# Substitutions in a minibinder against phosphoribosylglycinamide formyltransferase 1

Target, phosphoribosylglycinamide formyltransferase 1: MAPRLLVFADGTETGGGSGFANLVRRARSGSLDATIVGVVSSHENGGVRGYADEFNIPFRHMPKWDRTEDGYRFLVRFFSSDFVALSGYTKLARGLDPRTTFNIHPGPLPQFGGKGMHGDHVHEAVLAAYQRGELTHTEVCMHFVTEKYDEGPVFLRVRIPIHEDDTVETLRTRVNRAEHEWQPKFTRFVMLGLIAWDGINPNTLVGSLEFKLAT

Starting binder: MARYDEDDEEIEFPNGAGQSPEERVAFVSAMLREVLPDPPEDLLDALERRFSNDDSSAEVPDSPDYPRRYTLVVEDGVVRLRVYSPRRED

Backbone model:
């Protein structure tokens, strides 16, 4: 009936996971037509587990030794997942279907992507670039996930202005608000098939659209 | 009085390779109906009339007291939604 969505989210040992919580709230309010079947975190305890317990969502810790192609494929199969959303997940996901696996990134891509570019590191790098006069906006991007960091086609780009008096904290807060507004909406588009690609050629992005909402 | 700030958000809809103008309009209209809270028919009608790189704009209530202003821009097959929030002065 509703598509089954598996969420990967790290959080921290003391907090985080607001993107996962937002997806759950939107699924329960009916604005995201999905069944959140579980959440996977690199932290056994912390903010993500806290939200999972609060919402009664199945939780799975994924330690470093399980972060293999077989480990990721097992979790998708174990939860009978139709789609995988990475939300604040800092590790390289491996072996997953690039047609149905997607991520949200709190900065411009490809310029502020890649290994090590996550969380506040993105905002720090973006603010430094702003101070050098290299850009005036940061972004929230959603993109499909391949075997390489932040390489799949971008299907959401929200440009967010940087203010002269921004700190990492104020920029993070502004970016996080945009993530919470737009992530569920574009997650819905992917799960409905309005946004899709063949998993290989970026030029097929949205070219396979058959206007499924209209039918 | 409230005024709109050019610091507001801009959302770029994915570009559909090989779509006719009619298909692009239908696709963007479907997406707008999913992302906006109750989009006005005037905005959707403007999209159909202005698929020629002209701006289309309307105010859409986000709340009864503080509507958001939306502008659609179509350039070289790329559709962007600029979202302006009212900004209090003084």

All structures and binding changes described here are computed predictions, not laboratory measurements.

Variant 1. Is the binder with Ile11Val, Gly16Asp and Phe27Tyr a predicted gain, loss or neutral change for binding? Result: A loss. The substitutions lie in strand 1, a loop and helix 1, respectively. Neither design docks convincingly, so contacts cannot explain the difference. The starting binder remains the running best.

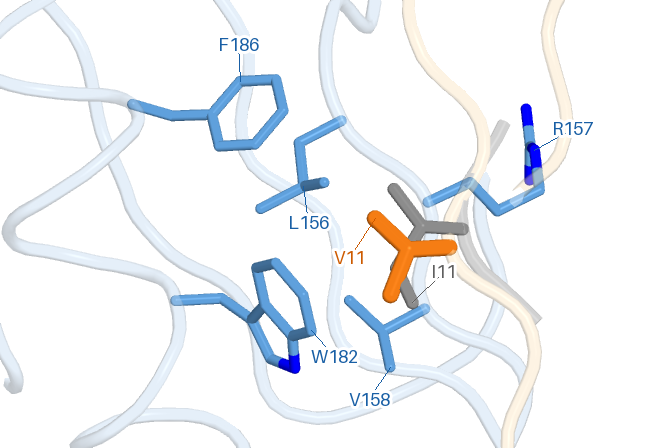
Ile11Val near target Val158 and Trp182, with the old side chain gray, the new one orange and target residues blue. In every panel, a dashed line is a polar contact in that particular model; the text goes by what most predictions agree on, which may be fewer bonds.

Variant 2. What do Phe27Tyr and Val78Phe do to predicted binding? Result: They strengthen it greatly. A credible complex appears, with the aromatic ring of binder Tyr27 against the target loop Gly207, Ser208 and Leu209. Binder Phe78, in strand 4, has no consistent contact at this stage. Tyr27 brought no docking in variant 1, so it cannot take sole credit. Both substitutions enter the running best.

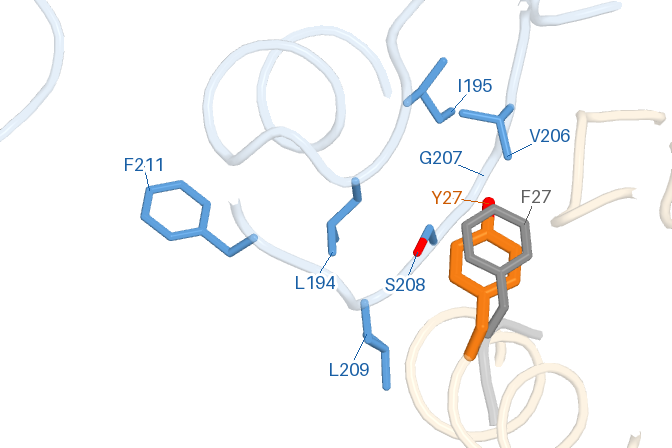
Phe27Tyr beside target Gly207, Ser208 and Leu209.

Variant 3. If the running best acquires Ile11Val, Gly18Ser and Val35Ile, which way is binding expected to move? Result: Downward. Shortened by a carbon, binder residue 11 keeps target Trp182 but loses Val158. Binder Ile35, in helix 1, meets the same target aromatics as valine did, Trp182, Phe186 and Phe189, while loop residue 18 stays free of the target. Thinner packing might contribute, but the cause is not isolated.

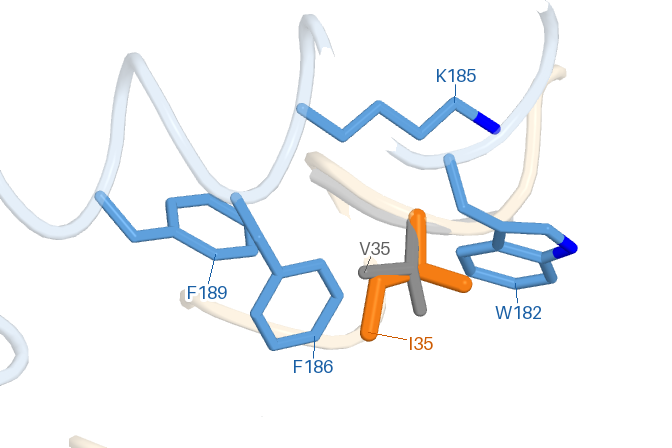
Val35Ile among target Trp182, Lys185, Phe186 and Phe189.

Variant 4. Do Gly16Asp, Arg24Gln and Glu59Val improve predicted recognition of the target? Result: No, it worsens sharply. The binder no longer settles into a reliable position. Its Gly16 had a backbone hydrogen bond with target Gly207, whereas Arg24 in helix 1 and Glu59 in strand 2 had no lasting contacts. Either the loop change or an indirect effect on the fold could be responsible.

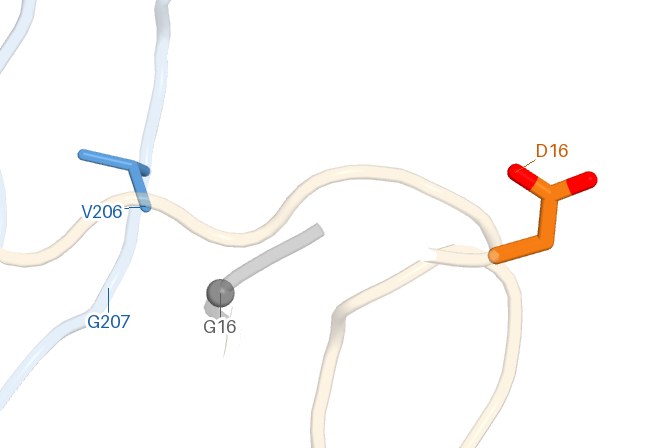
Gly16Asp near target Val206 and Gly207, with the variant laid onto the earlier design's pose.

Variant 5. Do Asp8Gln, Glu23Phe and Glu34Asp impair predicted binding? Result: Yes. Locally they look harmless: binder Gln8 only grazes the target, Phe23 trades a like-charge approach to target Glu210 for packing on Leu209, and Asp34 keeps the salt bridge to target Arg188. However, binder Asn15 and Gly16 lose their backbone bonds to target Gly207, and binder Pro14 leaves target Val206. This loosening may outweigh any local benefit.

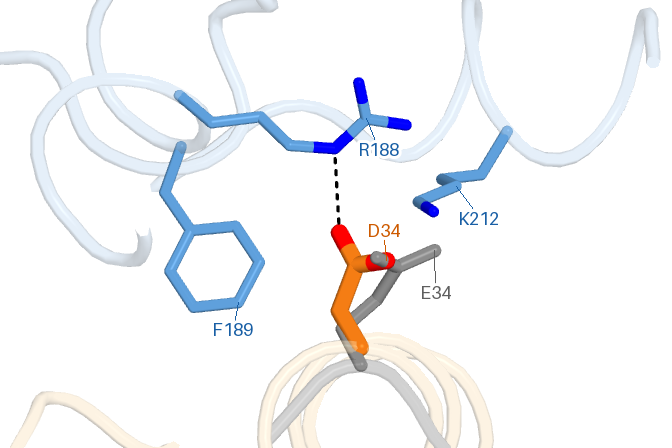
Glu34Asp beside target Arg188, Phe189 and Lys212.

Variant 6. Do Asp8Pro, Val35Ile and Asp42Ala amount to a predicted gain, loss or neutral change? Result: A gain. Binder Pro8 and Ala42, the latter in helix 2, make no regular contact, and Ile35 keeps target Trp182 and Phe189 but loses Phe186. Elsewhere, binder Ile11 reaches that Phe186, and Asp7 gains a hydrogen bond to target His137. Proline restricts the backbone and may help position its neighbor Asp7. All three are carried forward.

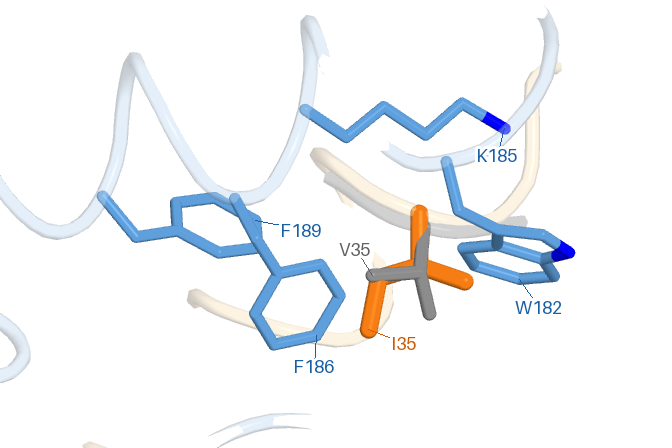
Val35Ile facing target Trp182, Phe186 and Phe189.

Variant 7. What do Ile11Val, Val28Ile and Arg50Glu do to predicted binding? Result: They strengthen it. Binder Val11 gives up target Phe186 but holds Val158 and Trp182; helix residues 28 and 50 remain off the interface. Binder Pro8 now packs on target Arg159 and bonds to it through the backbone, and Gln19 meets target Ser208. These additions may offset the lost contacts of binder Gly16 with target Gly207 and binder Ile35 with target Phe189. Ile11Val also appeared in two losses, so its surroundings seem to matter. All three join the running best.

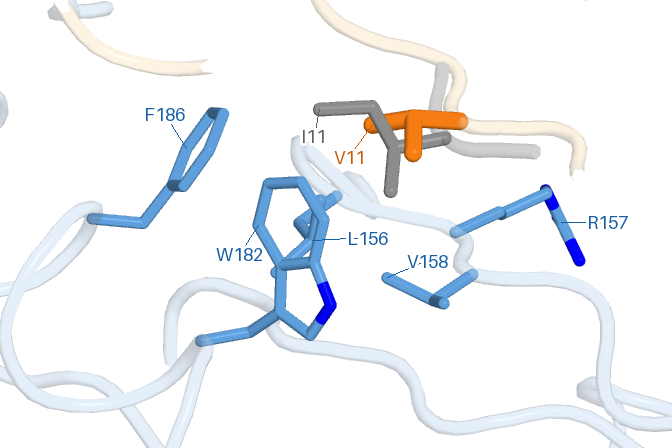
Ile11Val near target Val158, Trp182 and Phe186.

Variant 8. With Glu9Asp, Gly16Asp and Ser52Tyr added, where is binding expected to go? Result: Steeply downward. Binder Asp9 gains a hydrogen bond to the backbone of target Ala214, Asp16 rests against target Val206, and Tyr52 in helix 2 finds no partner. Meanwhile binder Asp7 loses its packing on target His137 and its salt bridge to Arg159, and binder Pro8 loses its backbone bond to that arginine. The new contacts appear to be poor compensation.

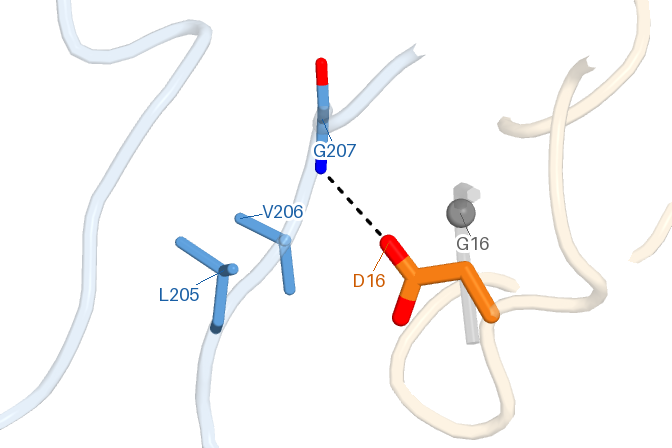
Gly16Asp beside target Leu205, Val206 and Gly207.

Variant 9. Do Pro64Glu and Ser85Ala confer better predicted recognition? Result: No; it is essentially unaffected. Both are binder loop positions with no persistent target contact before or after, which plausibly explains the indifference. The running best is unchanged.

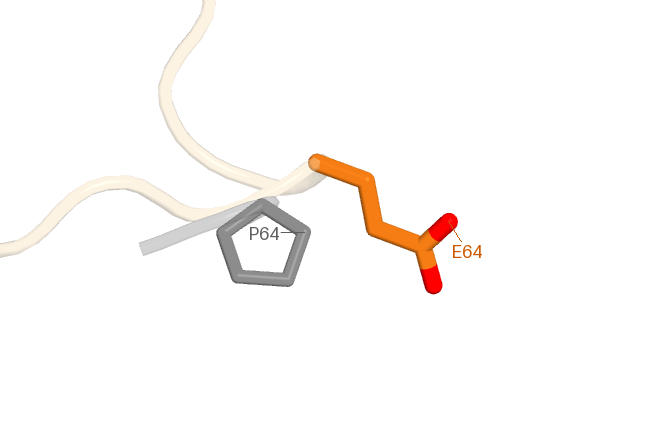
Pro64Glu, with no target residue close enough to be drawn.

Variant 10. Are Asp7Glu, Tyr27Phe and Glu34Asn predicted to impair binding? Result: Yes, severely. The longer binder Glu7 lies against target Pro161, giving up His137 and Arg159, and Pro8 also leaves that arginine. Uncharged binder Asn34 offers target Arg188 a hydrogen bond in place of a salt bridge. Binder Phe27 exchanges target Ser208 for Leu194. The loss of both charge pairs is a plausible cause.

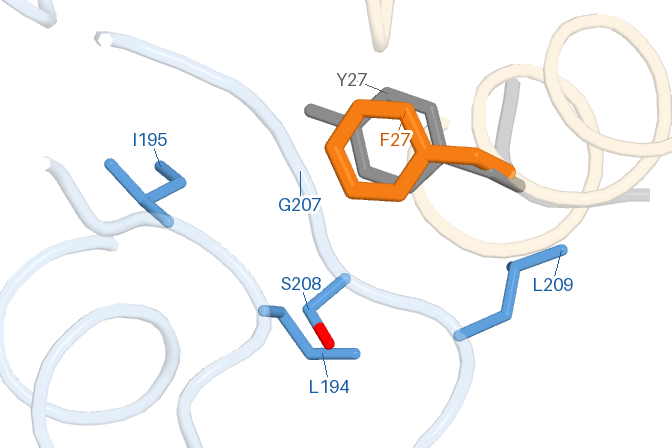
Tyr27Phe near target Leu194, Gly207, Ser208 and Leu209.

Variant 11. Is the combination Glu10Asp, Met31Leu and Ile35Leu a predicted gain, loss or neutral change? Result: A large loss, with no dependable docked structure. Binder Glu10 had paired its backbone with target Arg159, Met31 had covered target Phe186 and Phe189, and Ile35 had covered Trp182 and Phe186. Leucine is hydrophobic too, but branches differently from isoleucine and is less flexible than methionine. Shape may matter on this aromatic surface, although no substitution is tested alone.

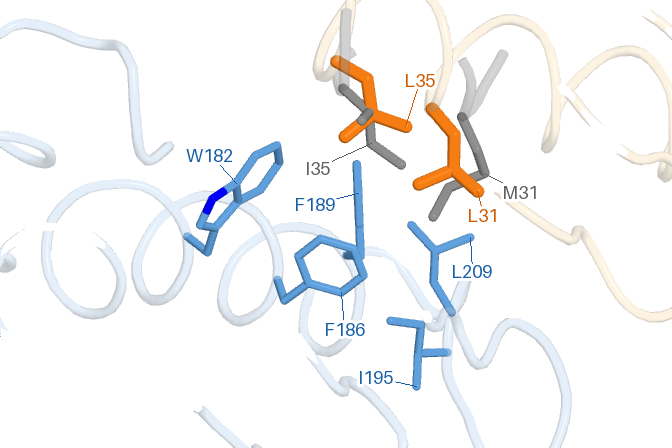
Ile35Leu and Met31Leu near target Trp182, Phe186 and Phe189.

Variant 12. What do Asn15Val, Gly16Asp and Tyr27Phe do to predicted binding? Result: Nothing notable. Binder residues 15 and 19 lose their bonds to the backbone of target Gly207, but Asp16 supplies one and adds a salt bridge to target Lys212. Binder Phe27 keeps tyrosine's partners, suggesting that the hydroxyl is dispensable here. Binder Pro8 leaves target Arg159 without evident overall cost. Asp16 is thus tolerable in this setting, despite appearing in earlier losses. The running best stands.

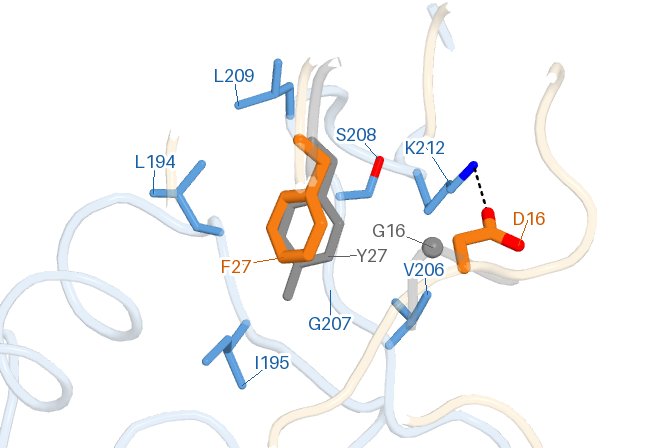
Tyr27Phe and Gly16Asp near target Val206, Gly207, Leu209 and Lys212.

Variant 13. If the running best takes on Pro8Asp and Gln19Asn, which way should predicted binding move? Result: Far downward. Binder Asp8 lacks proline's contacts with target Arg159, and neighboring Asp7 loses its hydrogen bond to target His137 and its salt bridge to Arg159. Binder Asn19, a carbon shorter than glutamine, no longer bonds to the backbone of target Gly207 and only brushes Ser208. A floppier loop and a shorter reach could both contribute.

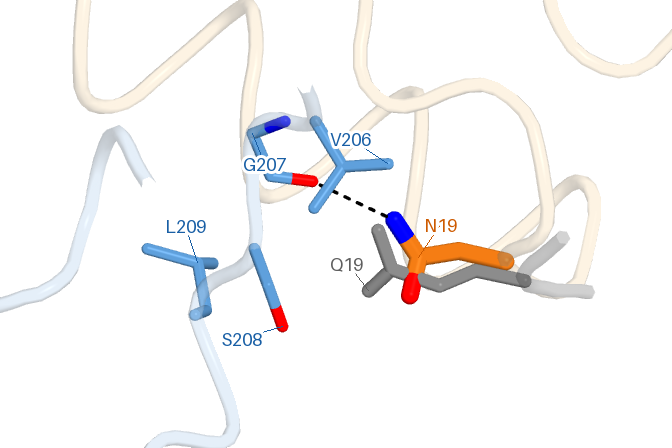
Gln19Asn beside target Gly207 and Ser208.

Variant 14. Do Asp7Leu, Glu10Asp and Ala17Leu improve predicted recognition? Result: No, it worsens. Binder Leu7 packs on target His137 and Pro161, but its side chain can form neither a hydrogen bond nor a salt bridge. Binder Asp10 keeps its backbone pairing, and both it and Glu12 gain salt bridges to target Arg159, perhaps softening the loss. Binder Leu17 skims target Val206, as alanine did. Since docking survives, Glu10Asp alone seems unlikely to explain variant 11.

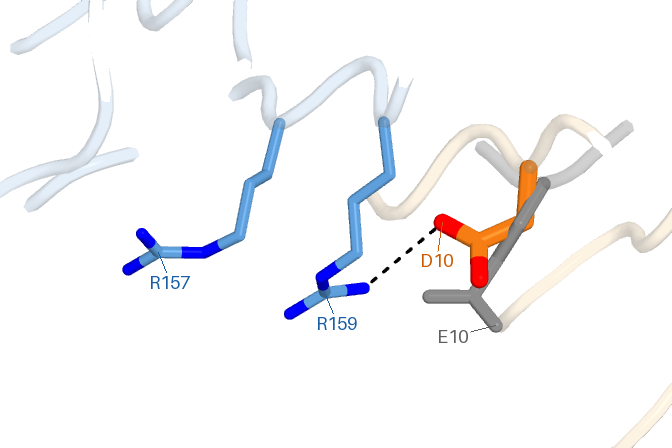
Glu10Asp beside target Arg157 and Arg159.

Variant 15. Do Glu12Asp, Ala30Ser and Glu34Gln impair predicted binding? Result: Yes. The shorter binder Asp12 keeps its backbone bond with target Arg157 but stops packing on it and moves its salt bridge to Arg159. Binder Asp7 loses both target Arg159 and His137. Neutral binder Gln34 can only hydrogen-bond to target Arg188, while Ser30, like alanine, scarcely reaches target Leu209. Poorer pairing with the arginines probably contributes.

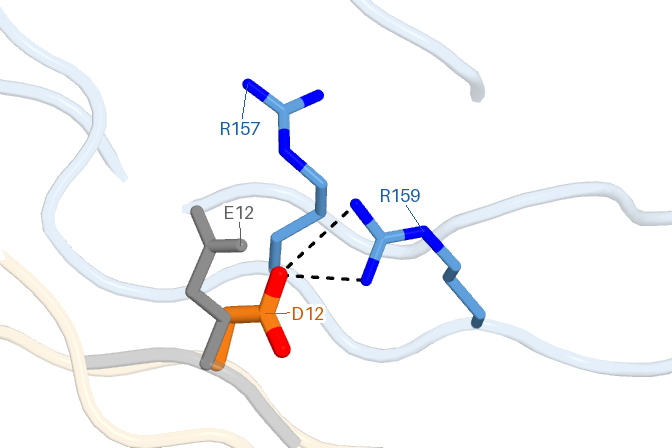
Glu12Asp beside target Arg157 and Arg159.

Variant 16. Do Pro8His, Ala30Asn and Glu34Lys make a predicted gain, loss or neutral change? Result: A large loss. Binder Lys34 packs on target Phe189 and Leu194, but its positive charge cannot pair with Arg188. Binder His8 makes only glancing contact, and Asp7 again lets go of target His137 and Arg159. New packing by binder Asn30 on target Leu209 apparently cannot replace these polar links.

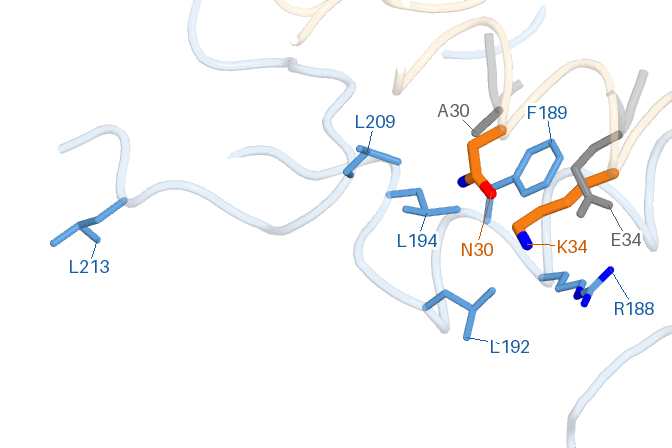
Glu34Lys and Ala30Asn near target Arg188, Phe189, Leu194 and Leu209.

Variant 17. What do Asn15Val and Arg82Gln do to predicted binding? Result: It holds steady. Binder Val15 keeps the bond to target Gly207, which runs between backbones and so need not depend on an asparagine side chain. Binder residue 82, in strand 4, has no stable contact in either form. Neither substitution is kept.

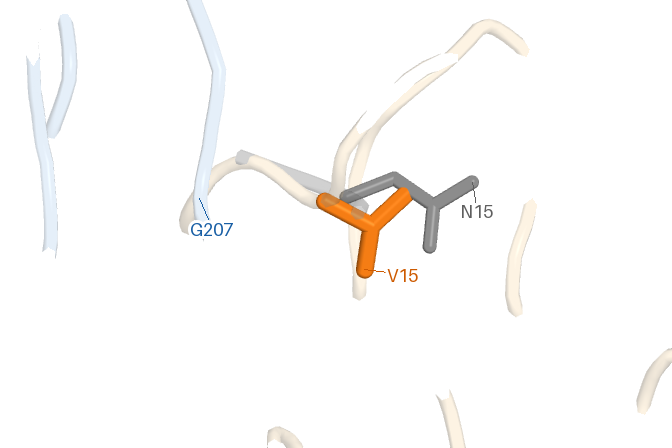
Asn15Val beside target Gly207.

The overall best is variant 7, predicted to bind far better than the start. It carries Asp8Pro, Ile11Val, Phe27Tyr, Val28Ile, Val35Ile, Asp42Ala, Arg50Glu and Val78Phe.

Final binder: MARYDEDPEEVEFPNGAGQSPEERVAYISAMLREILPDPPEALLDALEREFSNDDSSAEVPDSPDYPRRYTLVVEDGFVRLRVYSPRRED

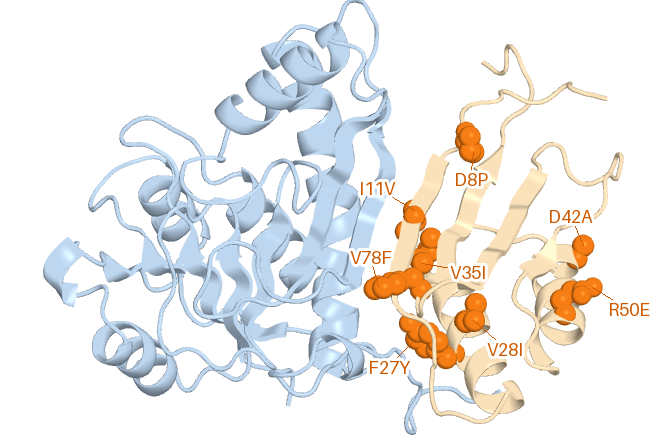
The final complex, with the target pale blue, the binder pale orange and side chains that differ from the start as orange spheres.

For this target, the predictions favor an acidic strand beside a hydrophobic core. Binder Glu10 and Glu12 pair their backbones with target Arg159 and Arg157, and Glu12 adds a salt bridge. Binder Asp7, followed by Pro8, engages target His137 and Arg159; every variant of the final design that loses this salt bridge fares worse. An acid at binder position 34 suits target Arg188.

In the modelled core, binder Val11, Phe13, Met31 and Ile35 cover target Val158, Trp182, Phe186 and Phe189. Binder Pro14 nestles against target Phe155, Ile195, Leu205 and Val206, with Phe78 also reaching Leu205. The target loop around Gly207 takes an aromatic ring at binder position 27, a backbone bond from position 15 and a hydrogen bond from Gln19.

Because the substitutions come in groups, the cautions are inferences. The predictions argue against replacing binder Asp7 or Pro8, shortening Glu12 or Gln19, removing the negative charge at 34, or putting leucine at both 31 and 35.